The target was a PTS EIIA type-1 domain-containing protein from Lactobacillales.

Target sequence: MFDFFKRNKHKESQEETSYDDSIQELYAISDGEMVKLEDVSDPMFQEKMLGDGYALKASQGEVYAPINGEIKTIFPTEHGMGITTESGLEFLIHLGFDTVELEGKPFEHQVHEGQVIAQGDLLTKVDLEAIREAGKDDTFVVICTNMQDVDDLTITAQGQVKHDDVVGQISAG

Starting binder sequence: MSIAEMIDEFIEELEEEYGEDADEMVKHLRRIKKFYEKHDGPWGEDEMEPIMYVVLRRLERQREKKKKAKQ

Backbone model:
Amino acid sequence: MFDFFKRNKHKESQEETSYDDSIQELYAISDGEMVKLEDVSDPMFQEKMLGDGYALKASQGEVYAPINGEIKTIFPTEHGMGITTESGLEFLIHLGFDTVELEGKPFEHQVHEGQVIAQGDLLTKVDLEAIREAGKDDTFVVICTNMQDVDDLTITAQGQVKHDDVVGQISAG
Amino acid sequence: MSIAEMIDEFIEELEEEYGEDADEMVKHLRRIKKFYEKHDGPWGEDEMEPIMYVVLRRLERQREKKKKAKQ
């Protein structure tokens, strides 16, 4: 019964201690509907060949940091970026499929490589209408790409979410 | 160029740069290549970029871990 009231305060307790490599919360990167990785159209993501995580059918194009870390890279085609956490976990954010023909037009990045980011920071703006009008899949993917270093990853959310919602937990091993 | 050909070229580059240290990633890339051969495309640069990024990050982290283990 009281366990429900404890979930939302985990983030505030981290400010008093040195970095803790135990359980970290994962947040939704935008508003929309949670999608299982098994349901995305790209077979490599579908089969988790690069890692495990979640997908999101976004209802709006602002994309926010799902976890604290540093921007390791921003892809030349601009639809993807890599994040490294202090615990050494690596994340890939992948924004829509088959968008290379759009030549980067849908993406307006708000961050740069090397930038330290906090959960909830605005990373990029995606023109979802442009992607949809081009007939492309606008599903967003968030995966941890070094699962061999992960002790536990659990996705806890289903259905509709907002970018400030917890959607899962991850811990480095 | 097909994604299979892109993966083959990437494998050659990895073997030149990393030698035997790339063996596990080369095996993984061959699994990915085989998987894309079973699924109709089109597949191309959009799919190749995340593959290259993840593989290079994994190899770089392996190199870092080996340096620390030899201290």

All structures and outcomes below were computed, not measured, and rest on assessing the predicted binding interface.

## Candidate 1: W43K + Y53S + R58Y

In the starting binder, W43 rested on target P43, Y53 covered target T73, F75 and G82, and R58 hydrogen-bonded to the backbone of target L50 and T145. Predicted binding was far weaker, and no reliable pose emerged. Losing aromatic packing and the arginine's hydrogen bonds could each have contributed.

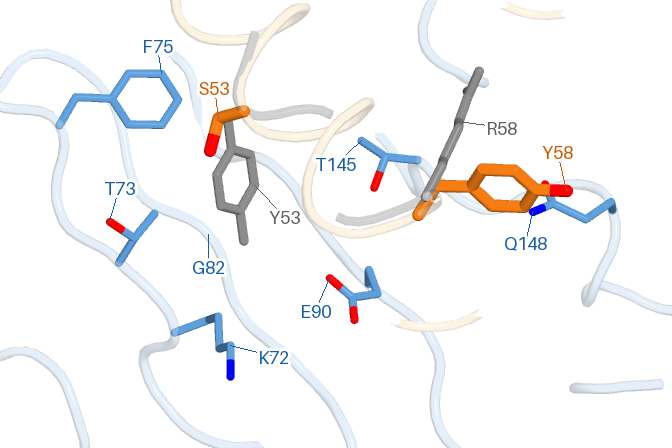
R58Y and Y53S, overlaid on the earlier pose near target T73, F75 and T145, with old side chains gray, new ones orange and target residues blue. These views use one predicted model apiece and draw its polar contacts as dashes; the discussion ignores those that don't recur across predictions.

## Candidate 2: R31M + Y36F + I51M

On the binder's second helix, R31 grazed target M49, while Y36 hydrogen-bonded to target D42 and packed against D42, P43 and M44. Binder I51, on the third helix, also met M44. Predicted affinity was essentially unchanged, and the starting design was retained. F36 kept only the M44 contact, M31 made no lasting contact, and M51 brushed target M44 and L50. Packing gained elsewhere may have offset the lost hydrogen bonds.

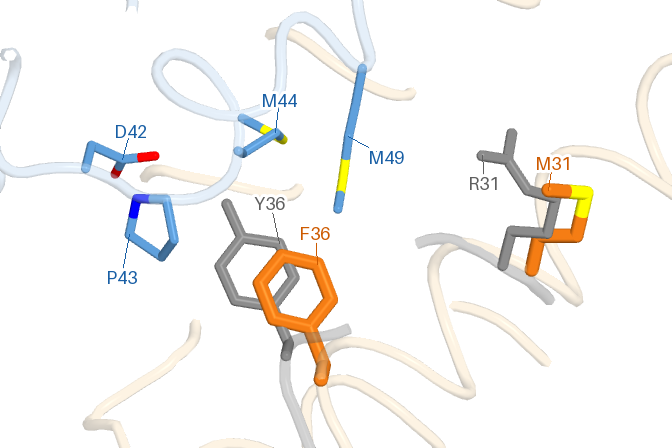
Y36F and R31M beside target D42, P43, M44 and M49.

## Candidate 3: F35Y + E49K + I51Y

Binder F35 lay against target E47 and M49, binder E49 packed on target F75 and hydrogen-bonded to T77, and binder I51 touched target M44. The candidate scored far below the start and could not be placed with confidence. Lysine cannot accept hydrogen bonds as glutamate does, and tyrosine may have crowded position 51.

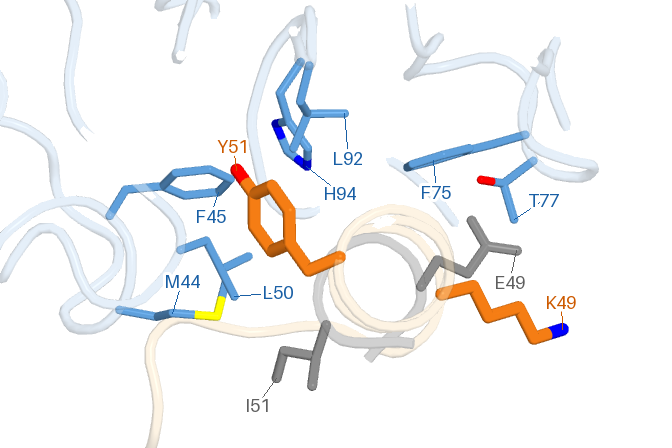
I51Y and E49K, overlaid on the earlier pose near target M44, F75 and T77.

## Candidate 4: F35V + Y53T + V54L

Two of these mutations shrank binder rings, F35 on target E47 and M49 and Y53 on target T73, F75 and G82. The third enlarged V54, which touched target L50 and T145. Predicted affinity fell sharply, leaving no dependable pose. Valine and threonine were probably too short to cover the same surfaces.

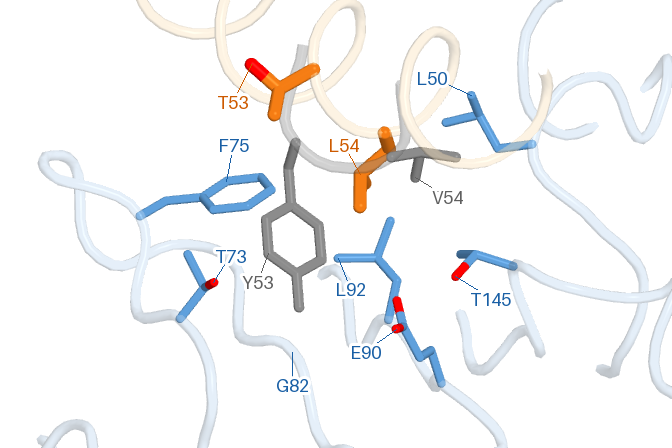
Y53T and V54L among target L50, T73, F75 and T145.

## Candidate 5: E47Q + Y53R

Binder E47 sat close to the like charge of target D42, and binder Y53 spanned target T73, F75 and G82. The pair was expected to hurt binding badly. Q47 hydrogen-bonded to target D98, but R53 touched only F75, and binder E49 lost its hold on target T77. A flexible, charged chain was apparently a poor substitute for the flat ring.

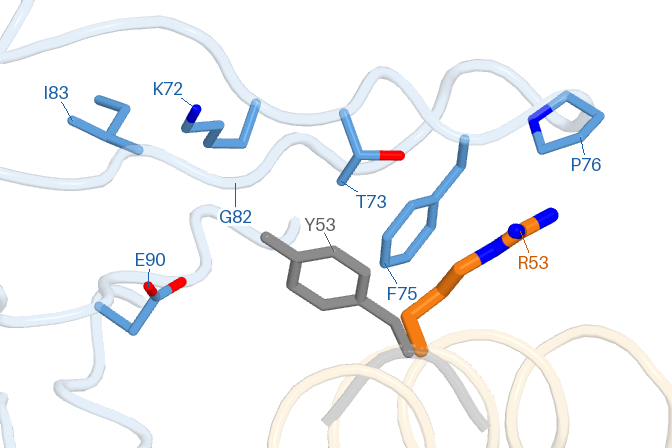
Y53R near target T73, F75 and G82.

## Candidate 6: I32W + R57H + R61Y

Binder I32 packed against target M49. Binder R57 and R61 both formed salt bridges with target E90, and R61 also reached D149 and the backbone of G88. Predicted binding was much weaker, with no trustworthy pose. Removing positive charge opposite these acids was a plausible cause, as was the bulk of tryptophan.

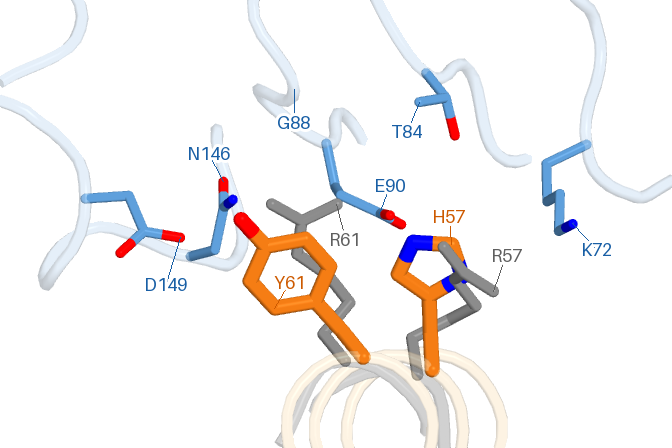
R61Y and R57H, overlaid on the earlier pose near target K72, E90 and D149.

## Candidate 7: D46I + P50Y

Early in the binder's third helix, D46 hydrogen-bonded to the backbone of target D98, T99 and V100, despite the nearby charge of D98. Binder P50 nestled against target F45, F75 and H94. Predicted affinity dropped steeply, and the placement became uncertain. The site around position 50 may have had no room for tyrosine.

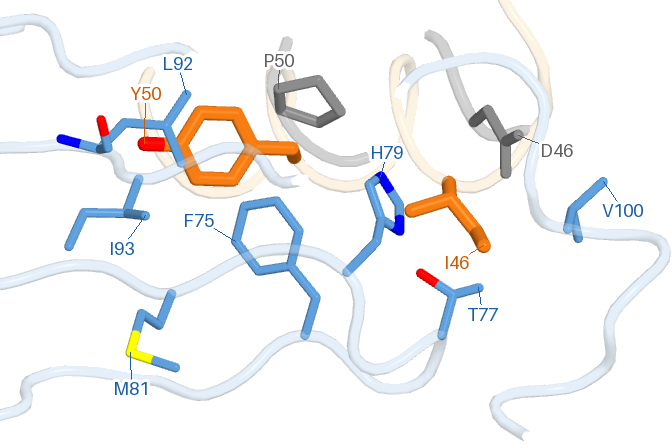
P50Y and D46I, overlaid on the earlier pose near target F75, H79, L92 and V100.

## Candidate 8: H28Y + F35Y + R58M

Binder H28 and F35 both packed on target M49, with H28 also hydrogen-bonding to its backbone. Binder R58 bonded to the backbone of target L50 and T145. This combination scored far below the start and gave no credible pose. Methionine cannot donate the arginine's hydrogen bonds, although either tyrosine may have shared the blame.

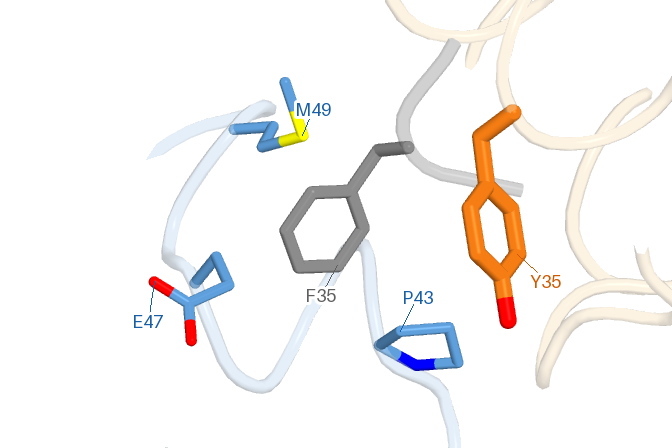
F35Y, overlaid on the earlier pose beside target P43, E47 and M49.

## Candidate 9: D46E + P50A + I51M

Binder D46 held the backbone of target D98 to V100, P50 met target F45, F75 and H94, and I51 touched target M44. Predicted binding was far stronger, and all three mutations were carried forward in the new best design so far.

E46 kept the backbone hydrogen bonds, added bonds to target T99 and H79, and packed on T77 and H79. A50 only skimmed the hydrophobic site, M51 stayed on M44, and binder W43 gained target S41 and D42. The longer acid and smaller alanine may have let the helix seat better, but no mutation was tested alone.

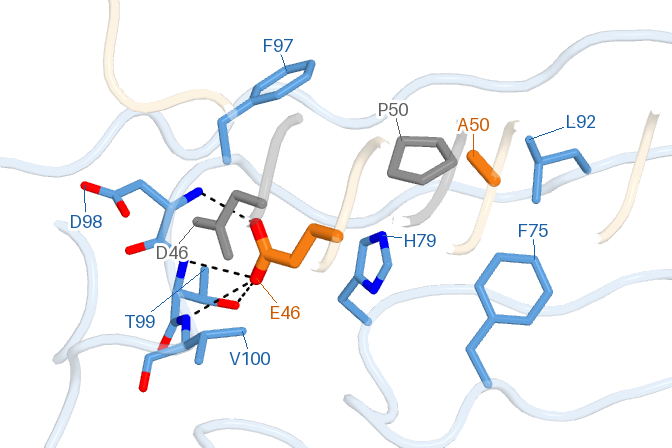
D46E and P50A near target F75, H79, D98, T99 and V100.

## Candidate 10: F10L + R61I + E64K

In the updated model, binder F10 touched target F2 and binder E64 touched target S13. Binder R61 bridged target E90 and D149 and hydrogen-bonded to Y19 and G88. Predicted affinity fell far below that of candidate 9. L10 and K64 made no consistent contact, and I61 merely packed on E90. The loss of the arginine's polar network was the likeliest explanation.

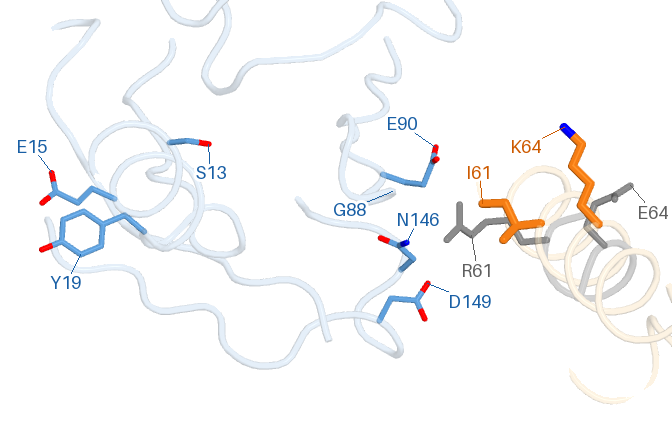
R61I and E64K near target S13, Y19, E90 and D149.

## Candidate 11: E49W + E64N

Binder E49 hydrogen-bonded to the side chain and backbone of target T77 and packed on M1, F5, F75 and P76. Binder E64 lay on target S13. The mutations were expected to hurt considerably. W49 kept the packing and added target F4 but lost the T77 hydrogen bonds, while N64 just grazed target E12. Extra hydrophobic surface seemed not to replace the polar anchor.

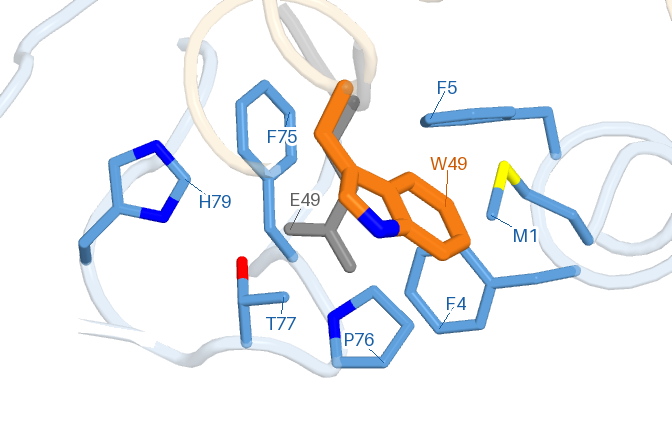
E49W among target F4, F5, F75, P76 and T77.

## Candidate 12: I32M + R57K + R61K

Binder I32 packed on target M44 and M49, while binder R57 paired with target E15 and E90, and R61 with E90 and D149. Predicted binding weakened greatly, and the pose shifted. M32 added target P43 and K61 still bridged D149, but neither lysine held E90. Charge alone seemed insufficient, perhaps because arginine's broad guanidinium group can bond in more directions.

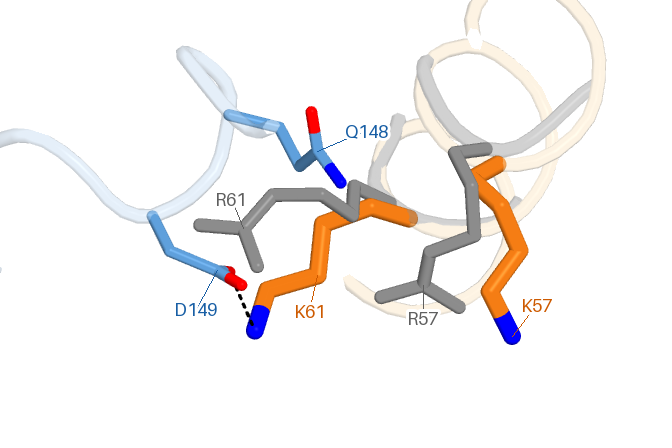
R61K and R57K near target Q148 and D149, with the old binder overlaid on the new pose.

## Candidate 13: E46G + R61Y

Binder E46 contacted target T77, H79 and D98 to V100, and binder R61 engaged target Y19, G88, E90 and D149. The candidate scored below the best design so far. G46 made only glancing contacts, and Y61 was left with a hydrogen bond to D149. Reduced packing at 46 and lost salt bridges at 61 probably both mattered.

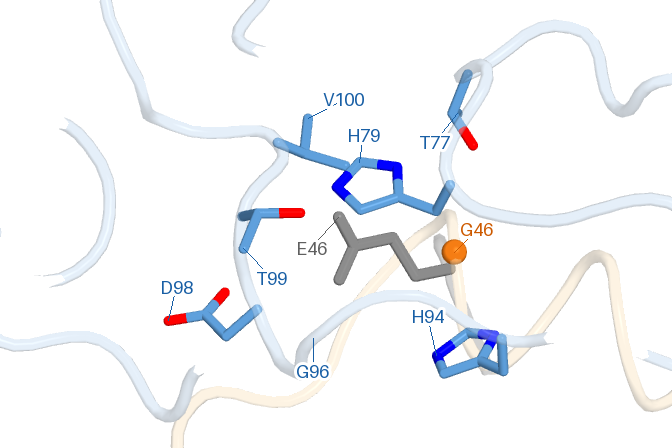
E46G near target T77, H79, D98 and V100.

## Candidate 14: H28L + E46P

Binder H28 packed on target M49 and hydrogen-bonded to its backbone, while binder E46 bonded to target H79 and D98 to V100. Predicted affinity rose, and both mutations were carried forward into the best design so far.

L28 still packed on M49, P46 rested on target T77, H79 and V100, and binder E47 gained a hydrogen bond to target H94. The hydrogen bonds of the replaced residues were thus dispensable in this combination. Leucine suits a methionine partner, and proline may have stiffened the start of the helix while keeping packing that glycine lacked.

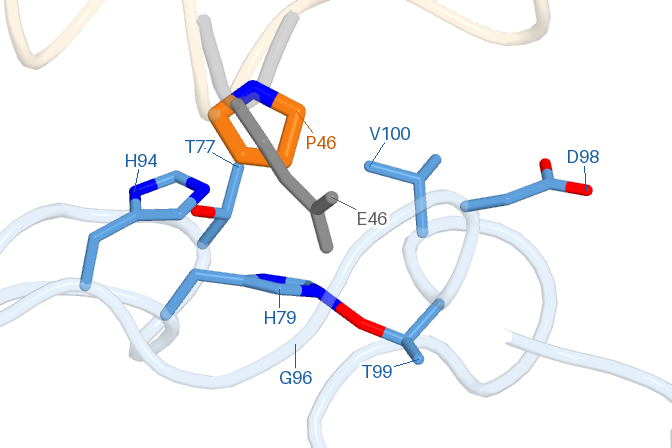
E46P near target T77, H79, H94 and V100.

## Candidate 15: W43F + R58K + E60L

Binder W43, in the loop before the third helix, covered target S41, D42, P43 and F97. Binder R58 bonded to the backbone of target L50 and T145, and E60 touched target K9. Predicted binding was far weaker than for candidate 14. F43 only brushed target D42 and D98, K58 held T145 but not L50, and L60 met target E12. The replacements at 43 and 58 probably lacked the necessary reach.

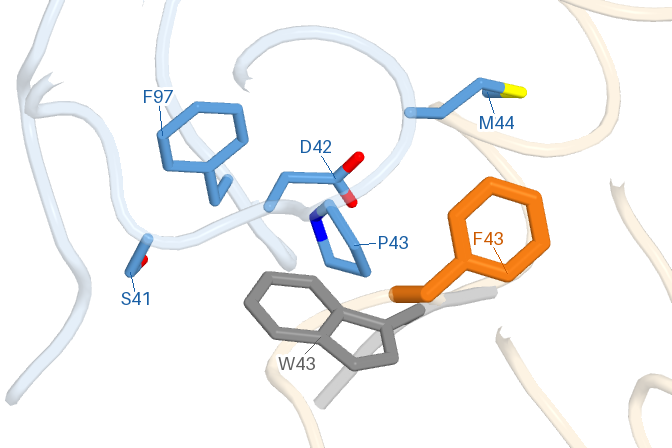
W43F near target S41, D42, P43 and F97.

## Candidate 16: E47D + Y53L + E64D

Binder E47 hydrogen-bonded to target H94 near the like charge of D42, Y53 covered target F5, K72, T73, F75 and G82, and E64 had no stable partner. Predicted affinity fell. D47 bonded to both target H79 and H94, and D64 remained unengaged, but L53 retained only T73 and F75. Leucine apparently filled only part of the tyrosine's footprint.

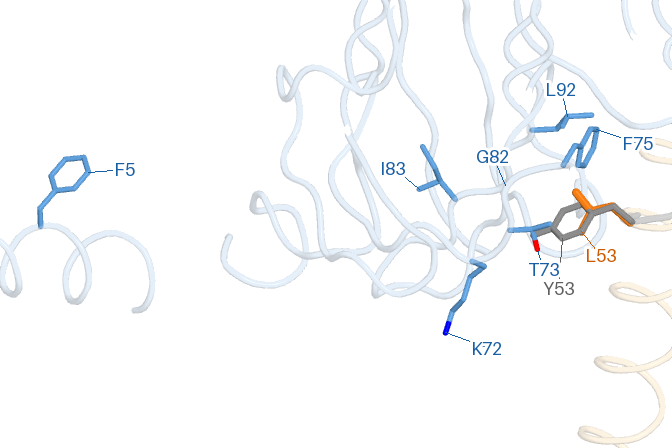
Y53L among target F5, K72, T73, F75 and G82.

## Candidate 17: I32F + E47D

Binder I32 sat against target M44 and M49, and binder E47 bonded to target H94. The candidate scored far below the best design so far. F32 kept both methionine contacts and D47 again reached target H79 and H94, so the local contacts did not explain the loss. The pose shifted, however, and the binder's first helix lost contacts with target F2, K6 and K9.

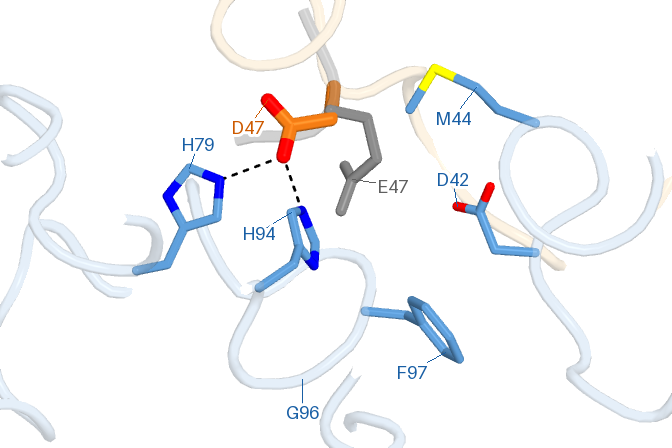
E47D near target D42, H79 and H94.

## Candidate 18: L14Q + E17I

On the binder's first helix, L14 made no regular target contact, whereas E17 formed salt bridges with target K6 and K9. Predicted binding was much weaker. Neither new residue engaged the target, the pose moved, and binder Y36 lost target D42. Beyond the missing salt bridges, a polar residue at 14 might have unsettled the binder's own packing.

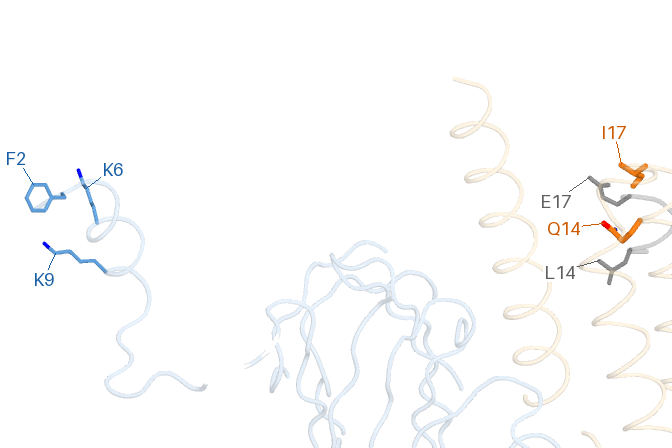
E17I and L14Q near target F2, K6 and K9.

## What the target wants from a binder

The best design overall was candidate 14, which differed from the start by H28L + D46P + P50A + I51M. It scored far above the starting binder and had a confidently predicted interface.

Final binder sequence: MSIAEMIDEFIEELEEEYGEDADEMVKLLRRIKKFYEKHDGPWGEPEMEAMMYVVLRRLERQREKKKKAKQ

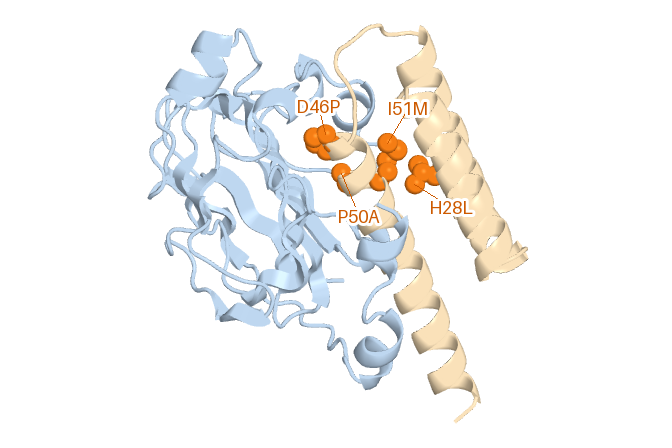
The final complex, with the target pale blue, the binder pale orange and side chains that differ from the start shown as orange spheres.

Because mutations always came in groups, preferences at single positions remain inferences. The binder's third helix carried most of the interface. There the predictions favored a broad aromatic ring at 53 over target T73 and F75, a glutamate at 49 bonded to target T77, and arginines at 57 and 61 facing target E90 and D149, with another at 58 holding the target backbone. They also favored proline or glutamate at 46, a small residue at 50 and methionine at 51.

Elsewhere, the predictions favored hydrophobic binder residues L28, I32 and F35 around target M44 and M49, a tryptophan at 43 over target S41 to P43 and F97, and an acid at 17 opposite target K6 and K9. They argued against replacing Y53 or W43, exchanging the arginines even for lysine, removing the acid at 49, or placing bulky aromatic rings at 32, 50 or 51.